Nanobody design against a bacterial acyl carrier protein

Target, bacterial acyl carrier protein: MTQVDTSLSESIAKLIEQASSGLVTQQLALDERSNLLEKGFSSLSFLQLIDSIETTYGVYIDLEEDTTFLGRVSGIVRFLKEQNVE

Starting nanobody, numbered sequentially along the chain: EVQLLESGGGEVQPGGSLRLSCAASGFTFSDYDNSWYRQAPGKQREWVSTIDSDGALLYAESVKGRFTISRDNAKNTLYLQMSSLRAEDTAVYYCATLDLSSPGGYIILRVYWGQGTLVTVKP

A model of the two together, with the target as the first chain:
Amino acid sequence: MTQVDTSLSESIAKLIEQASSGLVTQQLALDERSNLLEKGFSSLSFLQLIDSIETTYGVYIDLEEDTTFLGRVSGIVRFLKEQNVE
Amino acid sequence: EVQLLESGGGEVQPGGSLRLSCAASGFTFSDYDNSWYRQAPGKQREWVSTIDSDGALLYAESVKGRFTISRDNAKNTLYLQMSSLRAEDTAVYYCATLDLSSPGGYIILRVYWGQGTLVTVKP
């Protein structure tokens, strides 16, 4: 994981913890061995995470397109980099 | 085929009540998290309430104490009982169902939206 990925990854892990009201800690969010649903995210947690990502990074996530990237921090990082977010 | 059909919208006076319904076909509502959203003219779609697959109830702060979400599993129907309605509740209300799964450890998120039902709270 590069230094840029680590910084963005930590920012996303914080949003994940906030979206789950602390159920998924930042440390657990960064564990890539399981996805957020397996860690206990509900559909509401995902929708709150999506809103937080859009607000924080100024991007749009279309729920009618493929959203499988939302399951892991690495997927979210890749999505954001495709949107020219650092 | 998967369909969500909202009904029950209309015009009401401030302080009035309405009950919205969302009938599902092509899937079983109780297997999923089910939500109501709303969109006022010129605004982004806003989350209102969710009943999760375990039956836990969640509300946006702006509607707590005034709106009640429920689900009739035998009729495969989601409801939103709205009371103490205000002008700012005027919006198109959408039923939404999220299908979350992780086959093979990969998350699949699918969202089904209804067509919406208009609620207008008159001045």

All structures and binding outcomes here are predictions, with no experimental measurements behind them.

Step 1. The p.Tyr106Ser + p.Ile107Leu variant's affinity was estimated to be close to that of the starting design, which remained the parent sequence. The parent could not be placed reliably on the target. In the variant's CDR3, Leu107 lay against target Leu37, Phe46, Leu70 and Gly71, and Ser106 grazed target Asn35, but these contacts brought no clear gain.

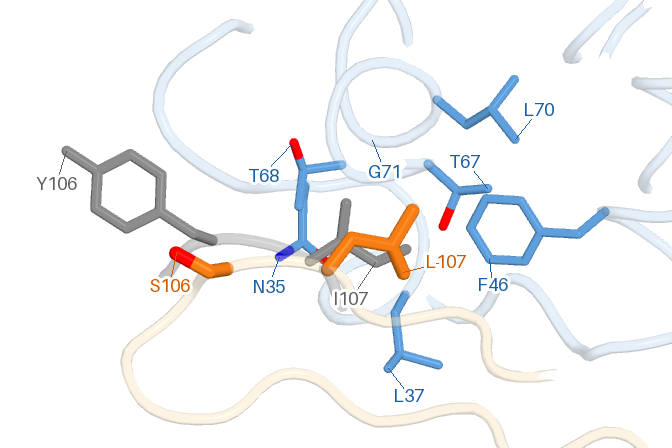
p.Ile107Leu + p.Tyr106Ser near target Asn35, Leu37, Phe46 and Leu70, with old side chains gray, new ones orange and target residues blue. Throughout, dashed lines are the polar contacts of just the one model drawn; only those that persist from model to model count as bonds in the text.

Step 2. The predicted effect of p.Asp33Thr + p.Ser101Thr + p.Ser102Phe + p.Leu109Tyr on binding was neutral, and the set was dropped. Thr33 in CDR1 hydrogen-bonded to target Ser43, and Phe102 in CDR3 rested on target Leu37. Binder Tyr109 only brushed the target, while Thr101 made no lasting contact.

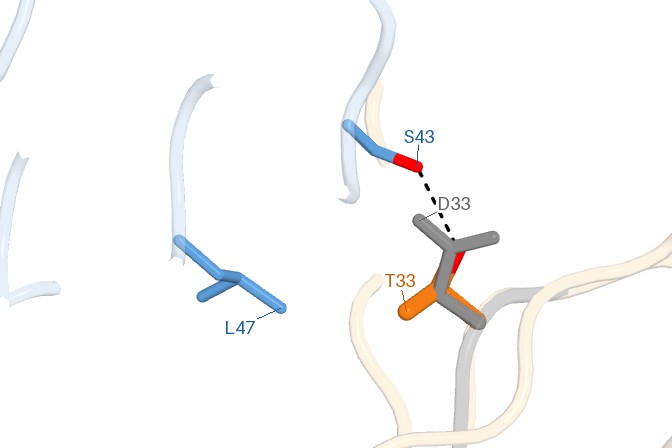
p.Asp33Thr near target Ser43 and Leu47, with the old binder laid onto the new pose.

Step 3. p.Ile107Leu + p.Val111Glu yielded a binder predicted to grip less firmly than the parent sequence, which was kept. Neither had a reliable pose, so contacts could not explain the loss. Leu107 had been tolerated in step 1, making the new charge at binder position 111 the likelier cause.

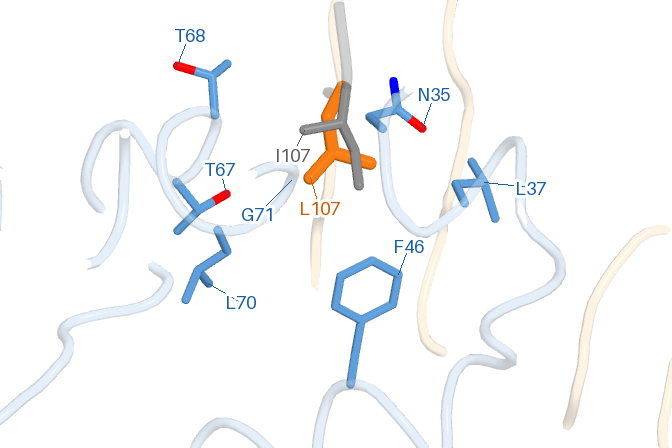
p.Ile107Leu near target Leu37, Phe46, Leu70 and Gly71.

Step 4. The affinity of p.Asp33Ile + p.Leu100Ile + p.Ser102Thr + p.Gly105Ser was estimated to be lower than the parent's, and the set was discarded. Again no dependable binding geometry emerged, and no single substitution could be blamed.

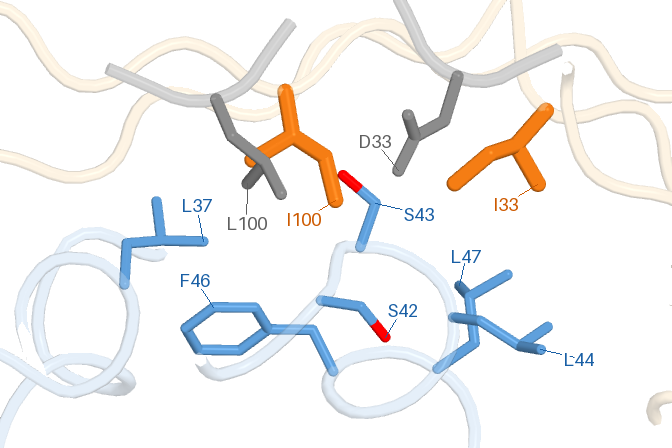
p.Leu100Ile + p.Asp33Ile near target Leu37, Ser43, Phe46 and Leu47.

Step 5. The computed effect of p.Leu58Ala + p.Tyr106Glu on binding was favorable, and the variant became the parent sequence. It adopted a defined pose, with Ala58 in CDR2 against target Leu44 and Gln48, and binder Glu106 just reaching target Asn35 and Thr68. The smaller alanine may have let CDR2 approach the target helix, although the two substitutions were not tested separately.

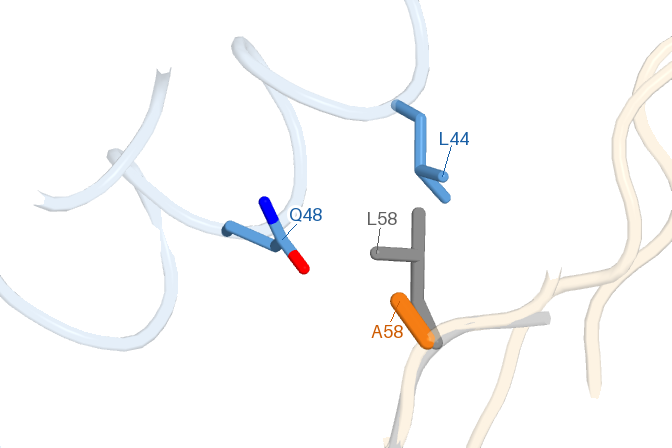
p.Leu58Ala near target Leu44 and Gln48, with the old binder laid onto the new pose.

Step 6. p.Asp33Pro + p.Ala58Leu + p.Ser102Arg + p.Ile107Gln gave a binder expected to hold less firmly, and the parent sequence stayed. The defined pose was lost. In the parent, Asp33 had hydrogen-bonded to target Ser43 and Ser102 to target Asn35, while Ile107 had covered target Asn35, Leu37 and Phe46. Proline cannot make a side-chain hydrogen bond and glutamine suits a nonpolar patch poorly, so either could have contributed, as could the added bulk at binder positions 58 and 102.

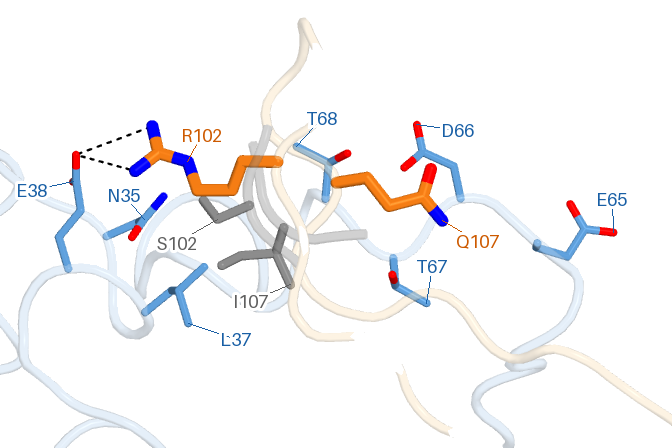
p.Ile107Gln + p.Ser102Arg near target Asn35, Leu37, Glu38 and Thr67.

Step 7. The p.Leu57Met + p.Val111Tyr variant's affinity was estimated to fall below the parent's, and it was set aside. Binder Leu57 had only skimmed target Leu44, whereas Val111 had sat against target Leu63. The variant had no reliable pose, perhaps because tyrosine was too large for the valine's site.

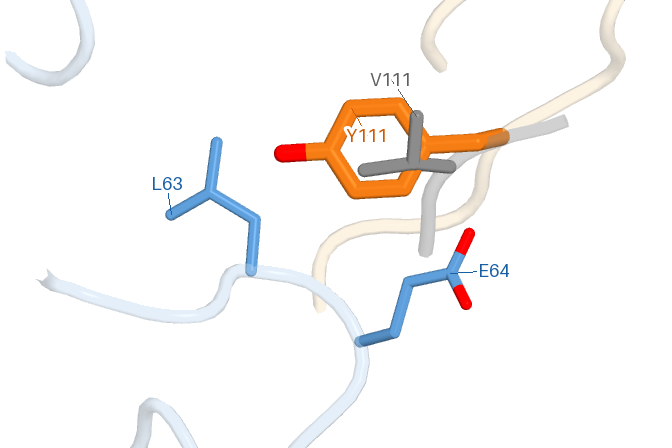
p.Val111Tyr near target Leu63 and Glu64.

Step 8. The modelled effect of p.Asp33His + p.Leu57Met + p.Ala58Met + p.Leu100Gln on binding was detrimental, so none was kept. The variant could not be placed with confidence. In the parent, Leu100 had lain against target Ser43 and Phe46, and a polar amide was probably a poorer partner for that aromatic ring. Replacing binder Asp33 and Ala58, both contact residues, may have added to the loss.

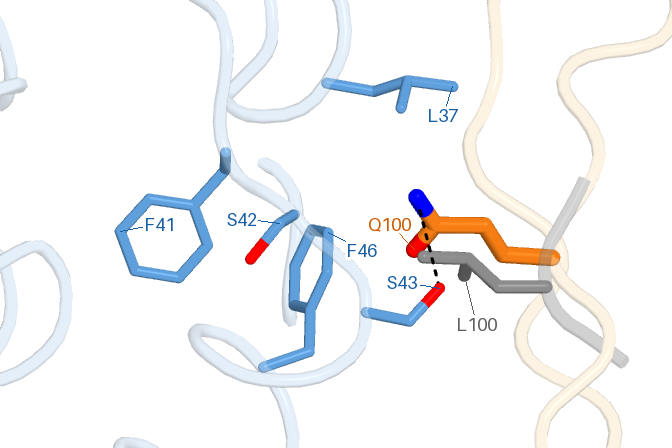
p.Leu100Gln near target Leu37, Ser43 and Phe46.

Step 9. p.Leu57Thr + p.Leu98Ile + p.Ser102Asn + p.Ile107Val produced a binder predicted to grip more firmly, and all four were carried forward. Binder Asn102 kept serine's contacts with target Asn35 and Leu37 and added a hydrogen bond to Glu38, plausibly through its amide's longer reach. Val107 traded target Leu37 for Gly71, Ile98 stayed on target Leu47, and Thr57 made no stable contact. Binder Leu100 also gained target Leu37 and Ser42, and Leu109 moved from target Leu63 to Phe46, suggesting that CDR3 had settled more closely.

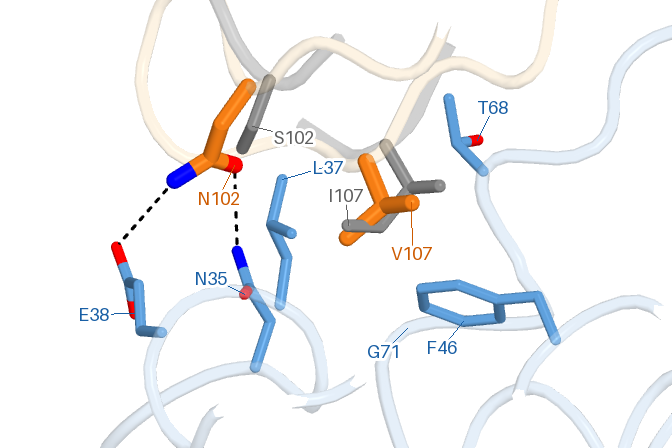
p.Ile107Val + p.Ser102Asn near target Asn35, Leu37, Glu38, Phe46 and Gly71.

Step 10. The affinity of p.Ile108Val + p.Arg110Lys was estimated to exceed the parent's, and this variant replaced it. Binder residue 108 still grazed target Thr68, and residue 110 still had no persistent contact. Binder Ile98 newly touched target Ser43, but the contacts offered little explanation for the gain.

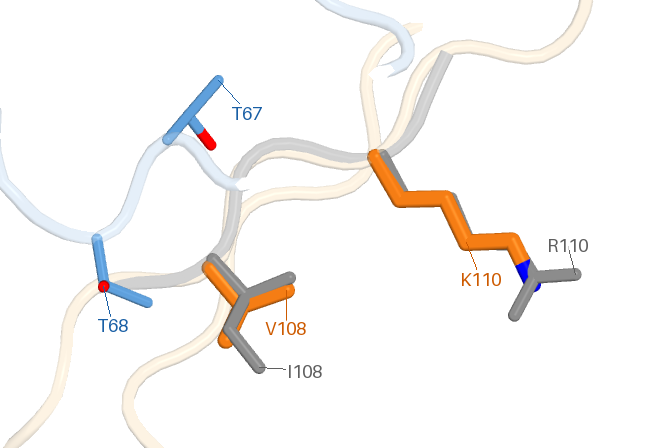
p.Ile108Val + p.Arg110Lys near target Thr67 and Thr68.

Step 11. The predicted effect of p.Leu100Phe + p.Leu109Ile on binding was neutral, leaving the parent sequence unchanged. Binder Phe100 kept target Ser43 and Phe46 but exchanged Leu37 and Ser42 for Leu47. Binder Ile109 left target Phe46 for Thr67, where it also made a backbone hydrogen bond. These gains may have been offset by losses elsewhere, including the salt bridge from binder Arg45 to target Glu64.

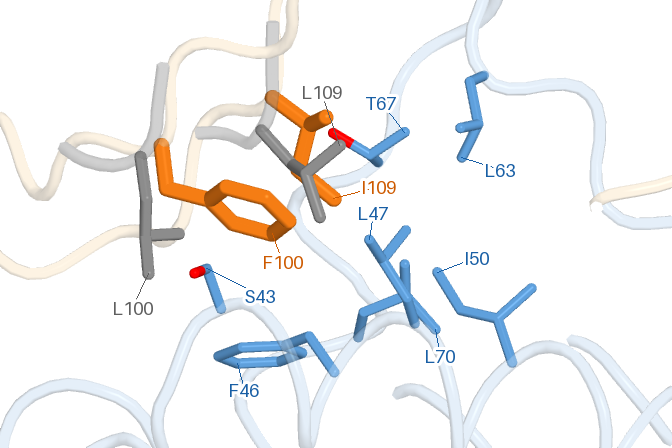
p.Leu100Phe + p.Leu109Ile near target Ser43, Phe46, Leu47 and Thr67.

Step 12. p.Thr50Ile + p.Leu100Lys + p.Val107Ser + p.Leu109Gln yielded a binder modelled to grip far less firmly, and it was rejected. Binder Leu100, Val107 and Leu109 had all met target Phe46, and none of their polar replacements did. The pose shifted and binder Asn102 lost its hydrogen bonds, although Ile50 kept target Leu44 and Leu47 and added Ser43. Stripping the hydrophobic face from CDR3 was the most likely cause.

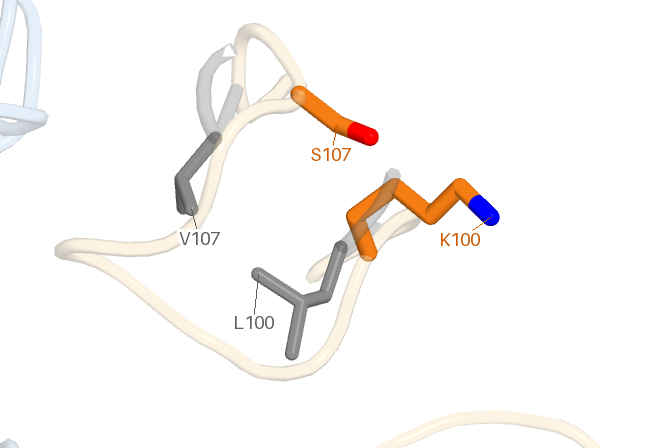
p.Val107Ser + p.Leu100Lys, with the old binder laid onto the new pose and no target residue close enough to draw.

Step 13. The p.Thr57Phe + p.Leu100Phe variant's estimated affinity was near the parent's, and it was not adopted. Binder Phe57, like threonine, only brushed target Leu44. Phe100 again reached target Ser43, Phe46 and Leu47, so an aromatic ring seemed acceptable there without improving on leucine. The bond from binder Asn102 to target Glu38 disappeared at no evident net cost.

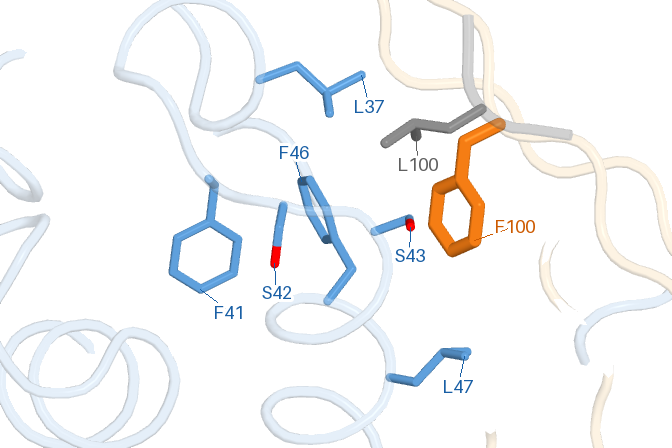
p.Leu100Phe near target Leu37, Ser43, Phe46 and Leu47.

Step 14. The computed effect of p.Asn102Ser + p.Gly104Pro on binding was strongly detrimental, and the parent sequence was retained. Binder Ser102 still touched target Leu37 but lacked the hydrogen bonds to Asn35 and Glu38, and the backbone of binder Gly105 lost its bond to target Asn35. Binder position 104 made no lasting contact in either form. Because Ser102 had bonded to target Asn35 in an earlier parent, the rigid proline may have distorted the loop.

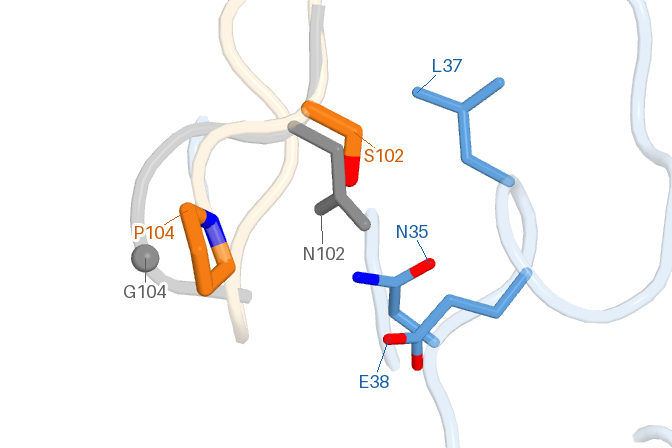
p.Asn102Ser + p.Gly104Pro near target Asn35, Leu37 and Glu38.

Step 15. p.Thr50Tyr + p.Ser53Lys gave a binder predicted to hold the target more firmly, and it became the parent sequence. Tyr50 in CDR2 kept threonine's contacts with target Leu44 and Leu47 and added both packing and a hydrogen bond at Ser43. Binder Lys53 made no stable contact, so tyrosine was the more plausible contributor, though it was not tested alone. The gain came despite binder Tyr37 leaving target Leu63 and binder Arg45 losing its salt bridge to target Glu64.

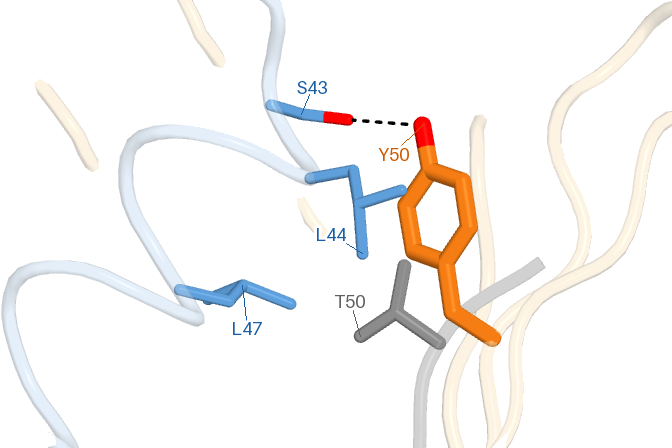
p.Thr50Tyr near target Ser43, Leu44 and Leu47.

Step 16. The affinity of p.Asp33Gly + p.Asn102Phe was estimated to be far below the parent's, and the pair was dropped. Binder Phe102 lay across target Asn35, Leu37 and Glu38 without asparagine's hydrogen bonds. Target Ser43 lost its bonds from binder positions 33 and 50, and binder Ile98 left target Leu47. New packing elsewhere and the restored salt bridge apparently could not compensate.

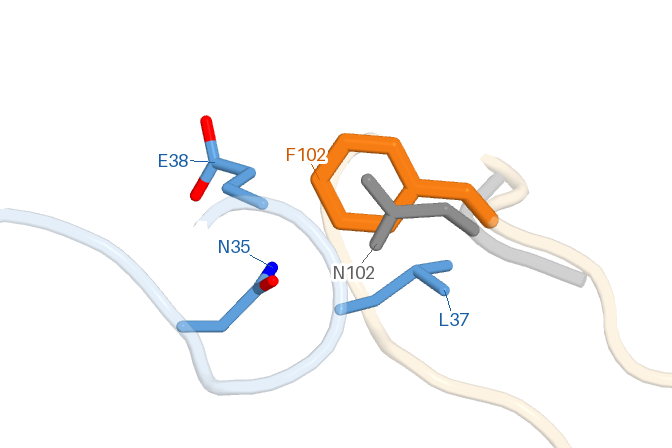
p.Asn102Phe near target Asn35, Leu37 and Glu38.

Step 17. The predicted effect of p.Ser101Asp + p.Val111Asp on binding was strongly detrimental, and neither was kept. The contacts hardly changed and did not explain this: binder Asp101 still grazed target Leu37, and Asp111 still met target Leu63. Placing carboxylates beside leucines on an acidic target may have incurred desolvation costs and charge repulsion.

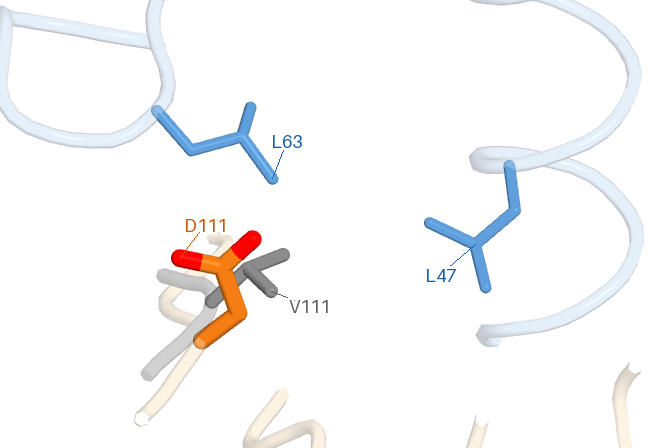
p.Val111Asp near target Leu47 and Leu63.

The best design came from step 15 and carried the substitutions of steps 5, 9, 10 and 15. It was predicted to bind far better than the start, with moderate confidence in its modelled interface.

Final sequence: EVQLLESGGGEVQPGGSLRLSCAASGFTFSDYDNSWYRQAPGKQREWVSYIDKDGATAYAESVKGRFTISRDNAKNTLYLQMSSLRAEDTAVYYCATIDLSNPGGEVVLKVYWGQGTLVTVKP

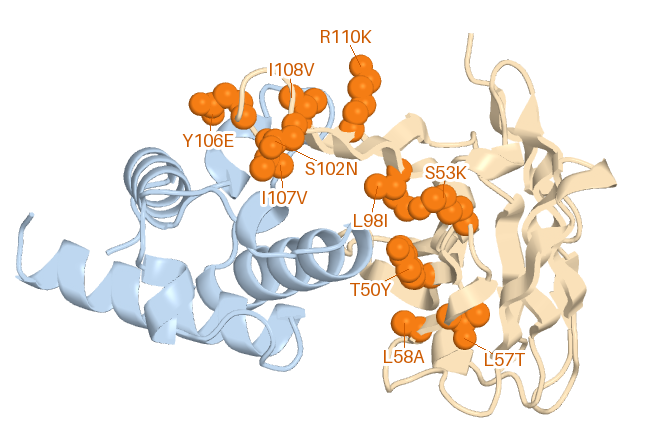
The whole final complex, with the target pale blue, the binder pale orange and side chains that differ from the start as orange spheres.

Overall, the predictions favored a hydrophobic binder surface supported by specific hydrogen bonds, although every step combined substitutions, so individual preferences remained inferences. Target Phe46 and its neighbors were best served by leucine or phenylalanine at binder position 100 and an aliphatic residue such as valine at 107. Binder Ile98 covered target Leu47, Val111 met target Leu63, and the small Ala58 joined framework Trp47 on target Leu44.

For polar contacts, the predictions favored binder Asp33 and Tyr50 at target Ser43, and binder Asn102 at target Asn35 and Glu38. The backbones of binder Gly105 and Leu109 bonded to target Asn35 and Thr67, respectively, and framework Gln44 to the backbone of target Val59. The predictions disfavored variants with polar or charged residues at binder positions 100, 107 and 109, acidic or bulky ones at 111, proline at 104, or side chains at 33 and 102 that gave up established hydrogen bonds.